Biochemist: A phenylalanine sits in a loop at this site, beside a stretch of helix and a glutamate. The target is a GerMN domain-containing protein from Paenibacillus, possibly just one domain of it, and the binder is a nanobody, numbered sequentially rather than by an antibody scheme.

The target sequence: MWKDEIILNKLEVSHGNIILDLHVPPTALLGSGGEQFAIEALKHTFFQFGEVSSIELLVDGEHKESLMGHIDLERPMIRNEDREH

The starting nanobody: QVQLQESGGGLVQAGGSLRLSCAASGSTSNIIYMGWYRQAPGKQRELLASIISGGLAEYADSVKDRFTISRDNAKNTVYLQINSLKPEDTAVYYCNSKYLNYRLLPEDYWGQGTQVTVSS

A model of the two together, with the target as the first chain:
């Protein structure tokens, strides 16, 4: 079985804010642990770019409570610099 | 799933200019970043300029006054304009892309490189 890819519908950048719109096909759905890992990977991926200060995540153009139904999404996501100890 | 092809290299006199191109093909909708690197013989590959999809450009300090990265979204192509070239800019220039995979992690794809040779 071929794994489906999460599809990038849109990536927009304005004043350090990323608007990231994704399509999650049913075959890309994960359990809560996998979803948490995917969210942290997404933050790590985009916050590696020094200009990026926040991420607004959409699913098929809509603000959803979660990416895949398990983990509540921050709106917006911000860098963890203020949260690290 | 992404193929990159560089072009535009060649021999140029010091003080001259070249425009390098990198055309992306394949599964290009998930590309989030494209960057230009170079590598001279015996040296490590170094980042020169990069652009996140949506238009943010970054430059290495060593080239920021002379190099410009730009993108043509219709052609899935990025360019590197390299001006005021010096003999120390002689290197193979590589295009890189980062592709957002199904785990939301970046996968790197590289072109084969294009030679730039700057004569004094």
């Amino acid at each position: 079985m071929w794994k489906d890819e999460i599809i990038l519908n849109k990536l927009e950048v304005s004043h350090g804010n990323i608007i990231l719109d994704l399509h999650v096909p049913p075959t890309a759905l994960l359990g809560s642990g996998g979803e948490q890992f995917a969210i942290e990977a997404l933050k790590h991926t985009f916050f590696q770019f020094g200009e990026v200060s926040s991420i607004e995540l959409l699913v098929d153009g809509e603000h959803k409570e979660s990416l895949m139904g398990h983990i509540d999404l921050e709106r917006p996501m911000i860098r963890n610099e203020d949260r690290e100890h | 799933q992404v193929q990159l092809q560089e072009s535009g290299g060649g021999l140029v006199q010091a003080g001259g200019s070249l425009r390098l191109s990198c055309a992306a093909s394949g599964s290009t909708s998930n590309i989030i970043y494209m960057g230009w690197y170079r590598q001279a013989p015996g040296k490590q590959r170094e980042l020169l300029a990069s652009i996140i999809s949506g238009g943010l450009a970054e430059y290495a300090d060593s080239v920021k006054d002379r190099f410009t990265i730009s993108r043509d979204n219709a052609k899935n192509t990025v360019y590197l304009q390299i001006n005021s070239l010096k003999p120390e800019d002689t290197a193979v220039y590589y295009c890189n892309s980062k592709y957002l995979n199904y785990r939301l992690l970046p996968e790197d794809y590289w072109g084969q490189g294009t030679q730039v040779t700057v004569s004094s």

Structural biologist: That is the target's Phe49, which the binder's CDR1 and CDR2 loops meet, while CDR3 reaches toward Ile6, Leu22 and the helix. All structures and binding effects here are computed and would need experiments to confirm them.

Biochemist: What happens with alanine in place of Tyr33, in CDR1?

Structural biologist: The tyrosine rests on target Phe49. The predicted effect is positive, making this the best design so far. Alanine has no lasting target contact, so the contacts don't explain the gain; perhaps the ring was crowding its neighbors.

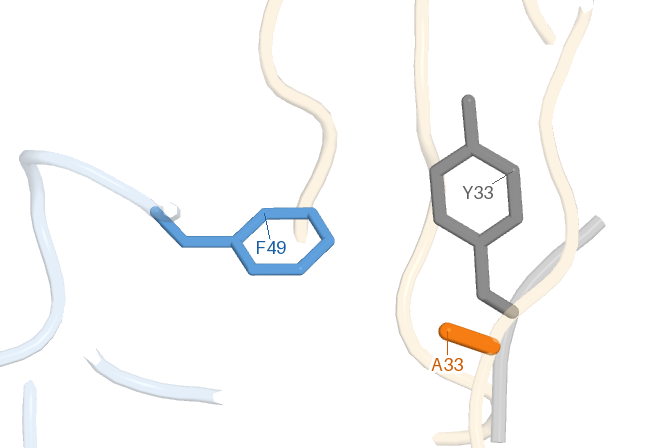
Alanine in place of Tyr33 near target Phe49, with the old side chain gray, the new one orange and target residues blue. In every panel, a dashed line is a polar contact in that particular model; the text goes by what most predictions agree on, which may be fewer bonds.

Biochemist: Keeping that, what about tyrosine in place of both Glu58 and Lys98, and phenylalanine in place of Leu104?

Structural biologist: In CDR2, Glu58 touches target Phe49 and hydrogen-bonds to the Gly50 backbone. In CDR3, Lys98 grazes target Thr45 and Gln48, while Leu104 nestles among Ile6, Leu22, Ala38, Leu42 and Leu67. The predicted effect is strongly negative. No reliable binding arrangement emerges, and no single mutation can be blamed.

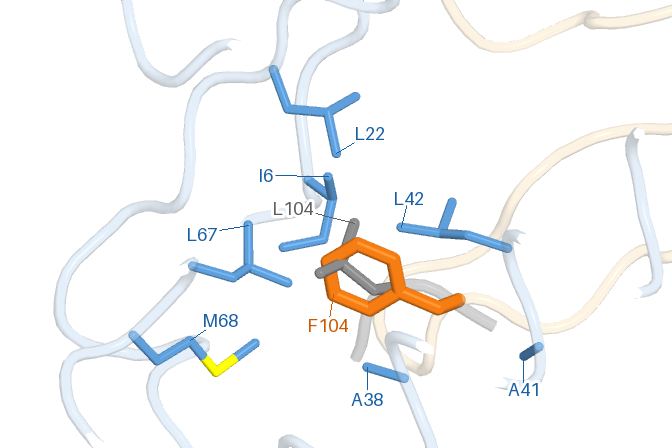
Phenylalanine in place of Leu104, with target Ile6, Leu22, Ala38 and Leu42.

Biochemist: And glutamate in place of Ile51, in CDR2?

Structural biologist: Isoleucine only brushes target Phe49. The predicted effect is neutral, so isoleucine stays. Glutamate brushes the same ring, suggesting that this side chain contributes little to the interface.

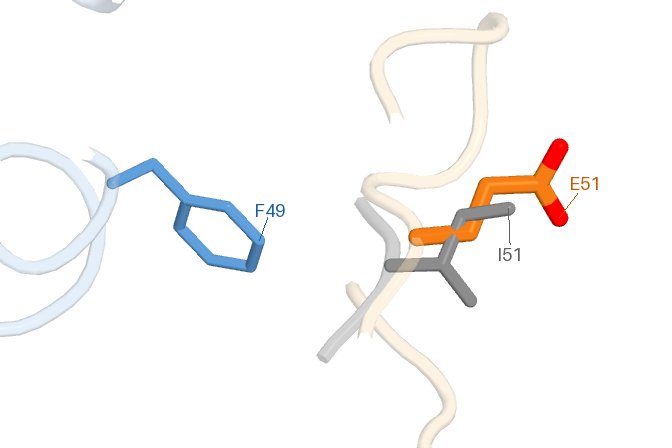
Glutamate in place of Ile51, with target Phe49.

Biochemist: How about threonine in place of Ser53, arginine in place of Glu58 and phenylalanine in place of Leu104?

Structural biologist: Ser53, in CDR2, hardly reaches target Leu11; the other two sit as I described. Here the predicted effect is positive, and all three carry forward. Thr53 packs against target Leu11, and Arg58 against Gln48 and Phe49. Phe104 gives up target Leu42 but adds Val24, Leu30 and Met68. Fuller hydrophobic packing may help, as may removing a negative charge near target Glu51, but the credit is shared.

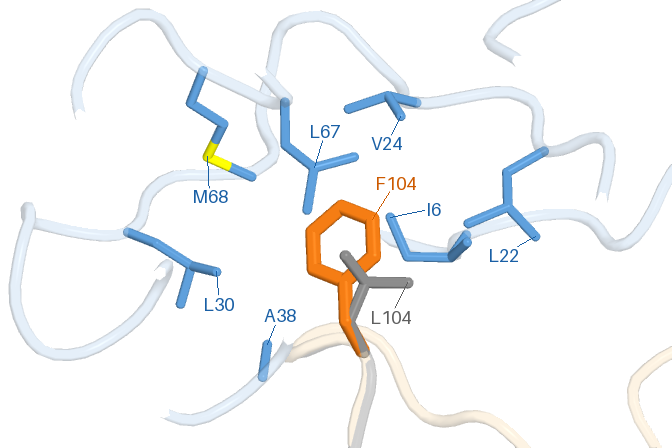
Phenylalanine in place of Leu104, with target Ile6, Leu22, Val24, Leu30 and Met68.

Biochemist: What does phenylalanine in place of Asn101 do?

Structural biologist: This CDR3 asparagine skims target Ile6. The mutation has a large negative predicted effect. The new ring lies against target Glu5, a poor hydrophobic partner, and Phe104 trades target Val24 and Leu30 for Leu42. The extra bulk probably unsettles the loop.

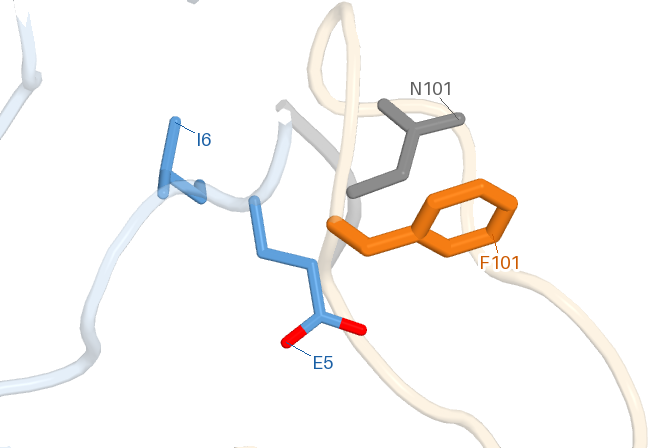
Phenylalanine in place of Asn101, with target Glu5 and Ile6.

Biochemist: Suppose we have tryptophan in place of Ile32, phenylalanine in place of Ser50 and histidine in place of Leu56?

Structural biologist: Ile32, in CDR1, contacts target Leu11 and Phe46. In CDR2, Ser50 grazes target Phe49, and Leu56 covers Val13, Phe49 and Glu51. Together their predicted effect is negative. Trp32 and Phe50 both reach target Phe49, but Trp32 leaves Leu11 and His56 scarcely meets Val13. Losing that aliphatic packing may outweigh the added rings.

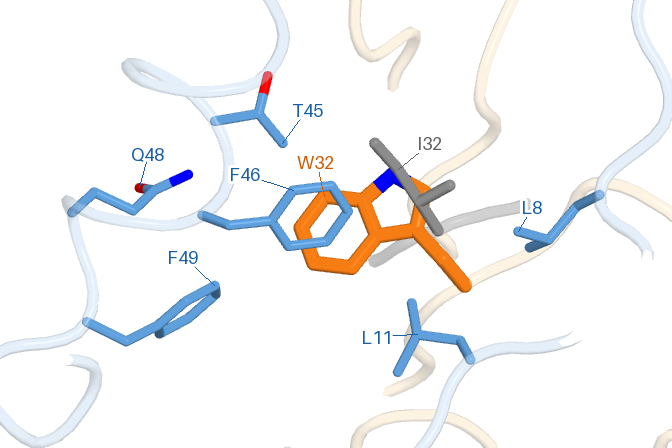
Tryptophan in place of Ile32, with target Leu11, Thr45, Phe46 and Phe49.

Biochemist: And arginine in place of Leu56, alone?

Structural biologist: Again the leucine starts against target Val13, Phe49 and Glu51. The predicted effect is sharply negative. Arginine forms a salt bridge with Glu51 but abandons the other two. As with histidine, a more polar side chain seems a poor substitute on this hydrophobic patch.

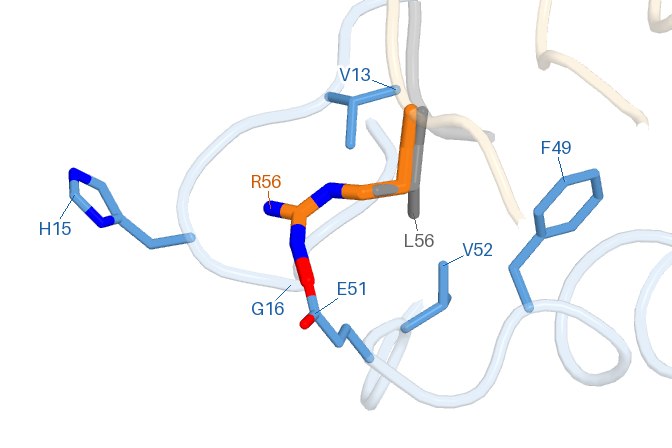
Arginine in place of Leu56, with target Val13, Phe49 and Glu51.

Biochemist: In CDR3, what about tyrosine in place of Arg103, leucine in place of Phe104 and alanine in place of Leu105?

Structural biologist: Arg103 leans on target Leu30, Phe104 fills its hydrophobic pocket, and Leu105 lies on target Phe37 and Ala38. The predicted effect comes out negative. Tyr103 keeps its partner, but Leu104 retains only target Ile6, Ala38 and Leu67, and Ala105 makes no persistent contact. Shrinking those two side chains is the likely cost.

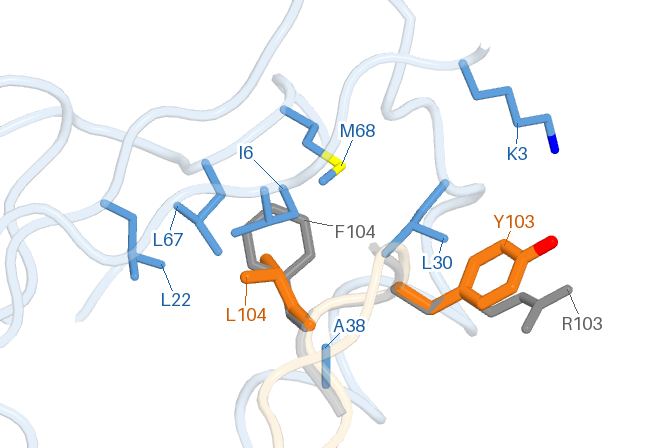
Leucine in place of Phe104 and tyrosine in place of Arg103, with target Ile6, Leu30, Ala38 and Leu67.

Biochemist: What comes of arginine in place of Ser50?

Structural biologist: Serine makes only glancing contact with target Phe49. This has a positive predicted effect and becomes the best design so far. Arginine lies along Phe49 and forms a salt bridge with target Glu51, plausibly because its long chain suits the ring and its tip suits the acid. The binder also shifts: Ile32 and Ala33 gain target Phe49, while Leu56 loses Val13 and Glu51.

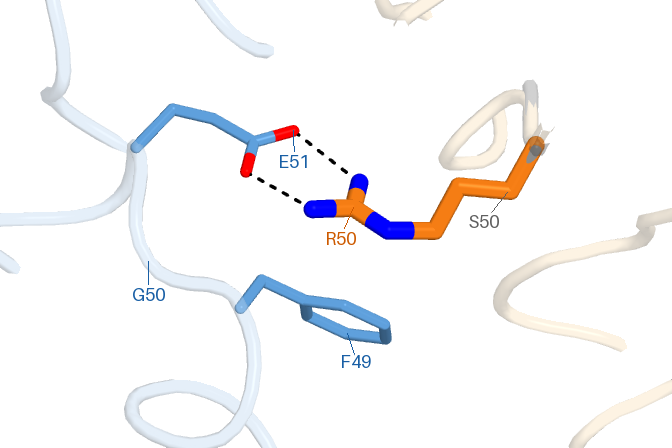
Arginine in place of Ser50, with target Phe49, Gly50 and Glu51, and the old binder laid onto the new pose.

Biochemist: From there, how do we fare with leucine in place of Ile32, tryptophan in place of Arg58 and asparagine in place of Phe104?

Structural biologist: Ile32 now touches target Leu11, Phe46 and Phe49, and Arg58 touches Glu51. Phe104 sits among target Ile6, Leu22, Val24, Ala28, Leu29, Ala38, Ala41 and Leu42. The predicted effect is heavily negative, with no trustworthy placement of the binder. A polar amide in that oily pocket is a natural suspect, though the other mutations could contribute.

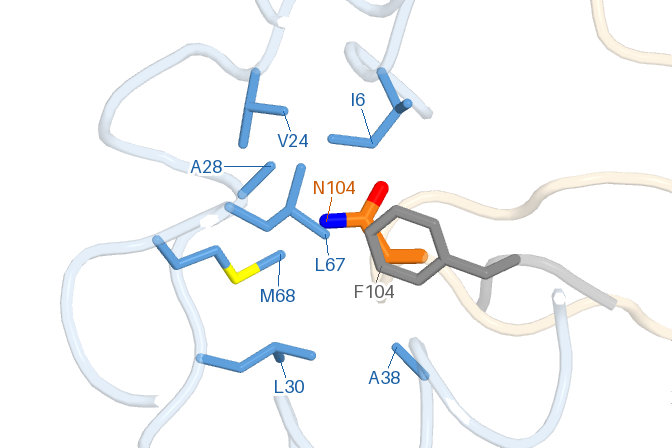
Asparagine in place of Phe104, with target Ile6, Val24, Ala28 and Ala38.

Biochemist: And tyrosine in place of Arg103 by itself?

Structural biologist: The arginine now rests against target Phe37. The predicted effect is negligible, and arginine is kept. Tyrosine meets the same ring, so either can apparently supply that packing. Binder Tyr102 gains hydrogen bonds to target Thr27, without evident benefit.

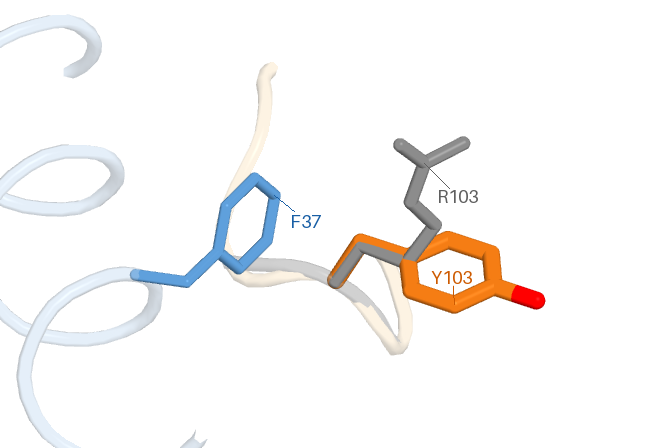
Tyrosine in place of Arg103, with target Phe37.

Biochemist: What about leucine in place of Ile31, in CDR1?

Structural biologist: Isoleucine just skims target Leu8. The predicted effect is neutral, so the mutation isn't adopted. Leucine skims it too, as might be expected of a conservative swap at the rim.

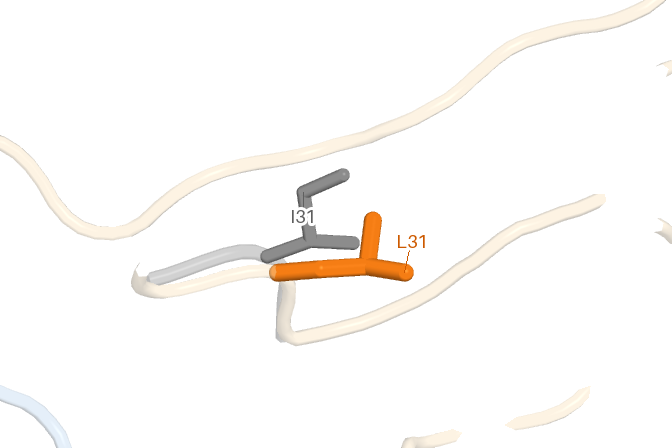
Leucine in place of Ile31, with no target residue close enough to be drawn.

Biochemist: Take glycine in place of Ser29, threonine in place of Gly55 and phenylalanine in place of Lys98. What then?

Structural biologist: Ser29 in CDR1 grazes target Leu8, and Gly55 in CDR2 grazes Val13. Lys98 packs against target Gln48 and Phe49, hydrogen-bonding to the glutamine. For this design the predicted effect is negative. Gly29 and Thr55 stay peripheral, and Phe98 keeps the packing but not the hydrogen bond. Binder Gly54 also loses its backbone bond to target Val13, perhaps because the turn needs glycine's flexibility next door. Either loss could matter.

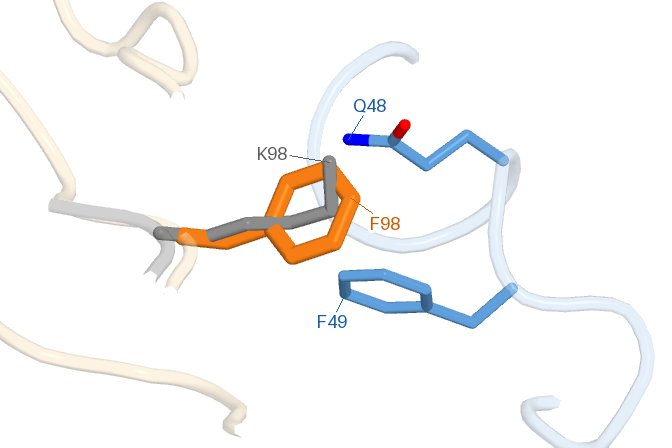
Phenylalanine in place of Lys98, with target Gln48 and Phe49.

Biochemist: What does proline in place of Leu100 do to CDR3?

Structural biologist: The leucine reaches target Leu22. A large negative effect is predicted. Proline meets target Trp2 instead, and binder Asn30, Gly54 and Lys98 each lose a hydrogen bond to the target. Lost hydrophobic reach and a constrained backbone may disturb the whole fit.

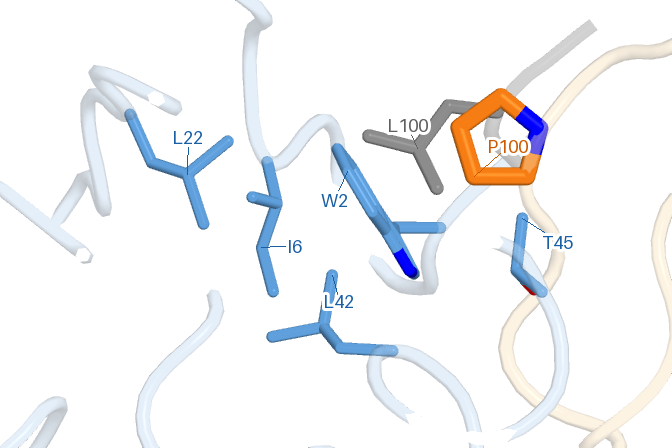
Proline in place of Leu100, with target Trp2, Ile6 and Leu22.

Biochemist: And glutamine in place of Leu100?

Structural biologist: That replaces the same contact with target Leu22. The predicted effect is again strongly negative, and no dependable complex results. Glutamine has no backbone ring, so the two mutations together point to a need for leucine's hydrophobic side chain.

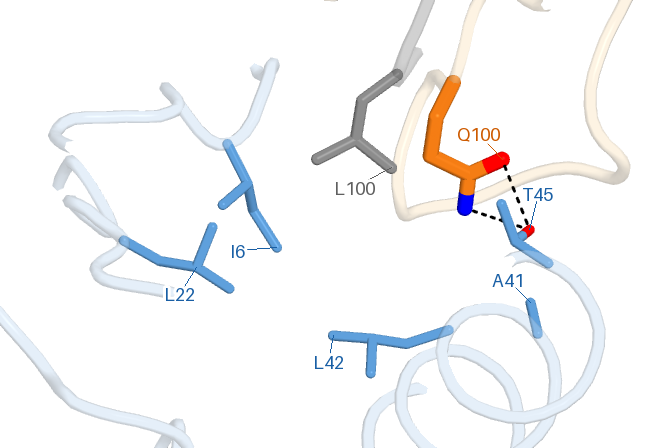
Glutamine in place of Leu100, with target Ile6, Leu22 and Leu42.

Biochemist: How about tyrosine in place of Phe104?

Structural biologist: Phenylalanine occupies the pocket around target Ile6, Leu22 and Ala38, its backbone hydrogen-bonded to Thr45. The predicted effect is essentially nil, so phenylalanine remains. Tyrosine keeps those contacts and reaches target Leu67 and Met68, while losing Val24, Ala28, Leu29 and Ala41. The pocket seems to accept either ring.

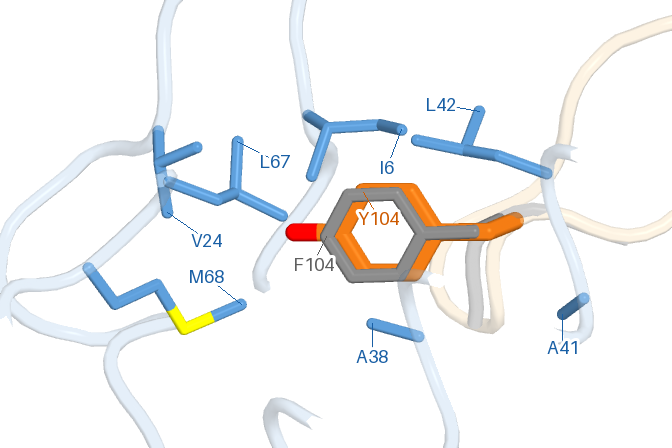
Tyrosine in place of Phe104, with target Ile6, Ala38, Leu42, Leu67 and Met68.

Biochemist: Which design is best overall?

Structural biologist: The one with Ala33, Arg50, Thr53, Arg58 and Phe104. It is predicted to be far better than the start, with a confidently modelled interface.

Its sequence: QVQLQESGGGLVQAGGSLRLSCAASGSTSNIIAMGWYRQAPGKQRELLARIITGGLARYADSVKDRFTISRDNAKNTVYLQINSLKPEDTAVYYCNSKYLNYRFLPEDYWGQGTQVTVSS

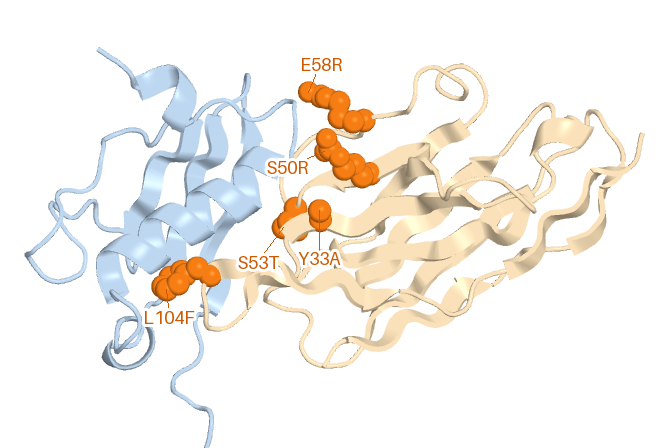
The whole final complex, target pale blue and binder pale orange, with side chains that differ from the start as orange spheres.

Biochemist: So what does this target want from a binder?

Structural biologist: The predictions favor hydrophobic packing in two places. In CDR3, that means an aromatic ring at 104 in the pocket, leucine at 100 against target Leu22, and probably leucine at 105 along the helix. Around target Leu11, Val13 and Phe49, it means Ile32 and Ile52, with a small residue at 33.

They also favor arginine at 50, where it can both lie on target Phe49 and pair with Glu51. Hydrogen bonds from binder Asn30, Gly54 and Lys98 look worth preserving, while 31, 51 and 103 tolerate the swaps tried. They disfavor proline or glutamine at 100, a bulky ring at 101, and arginine at 56, where a salt bridge seems not to repay lost hydrophobic contact.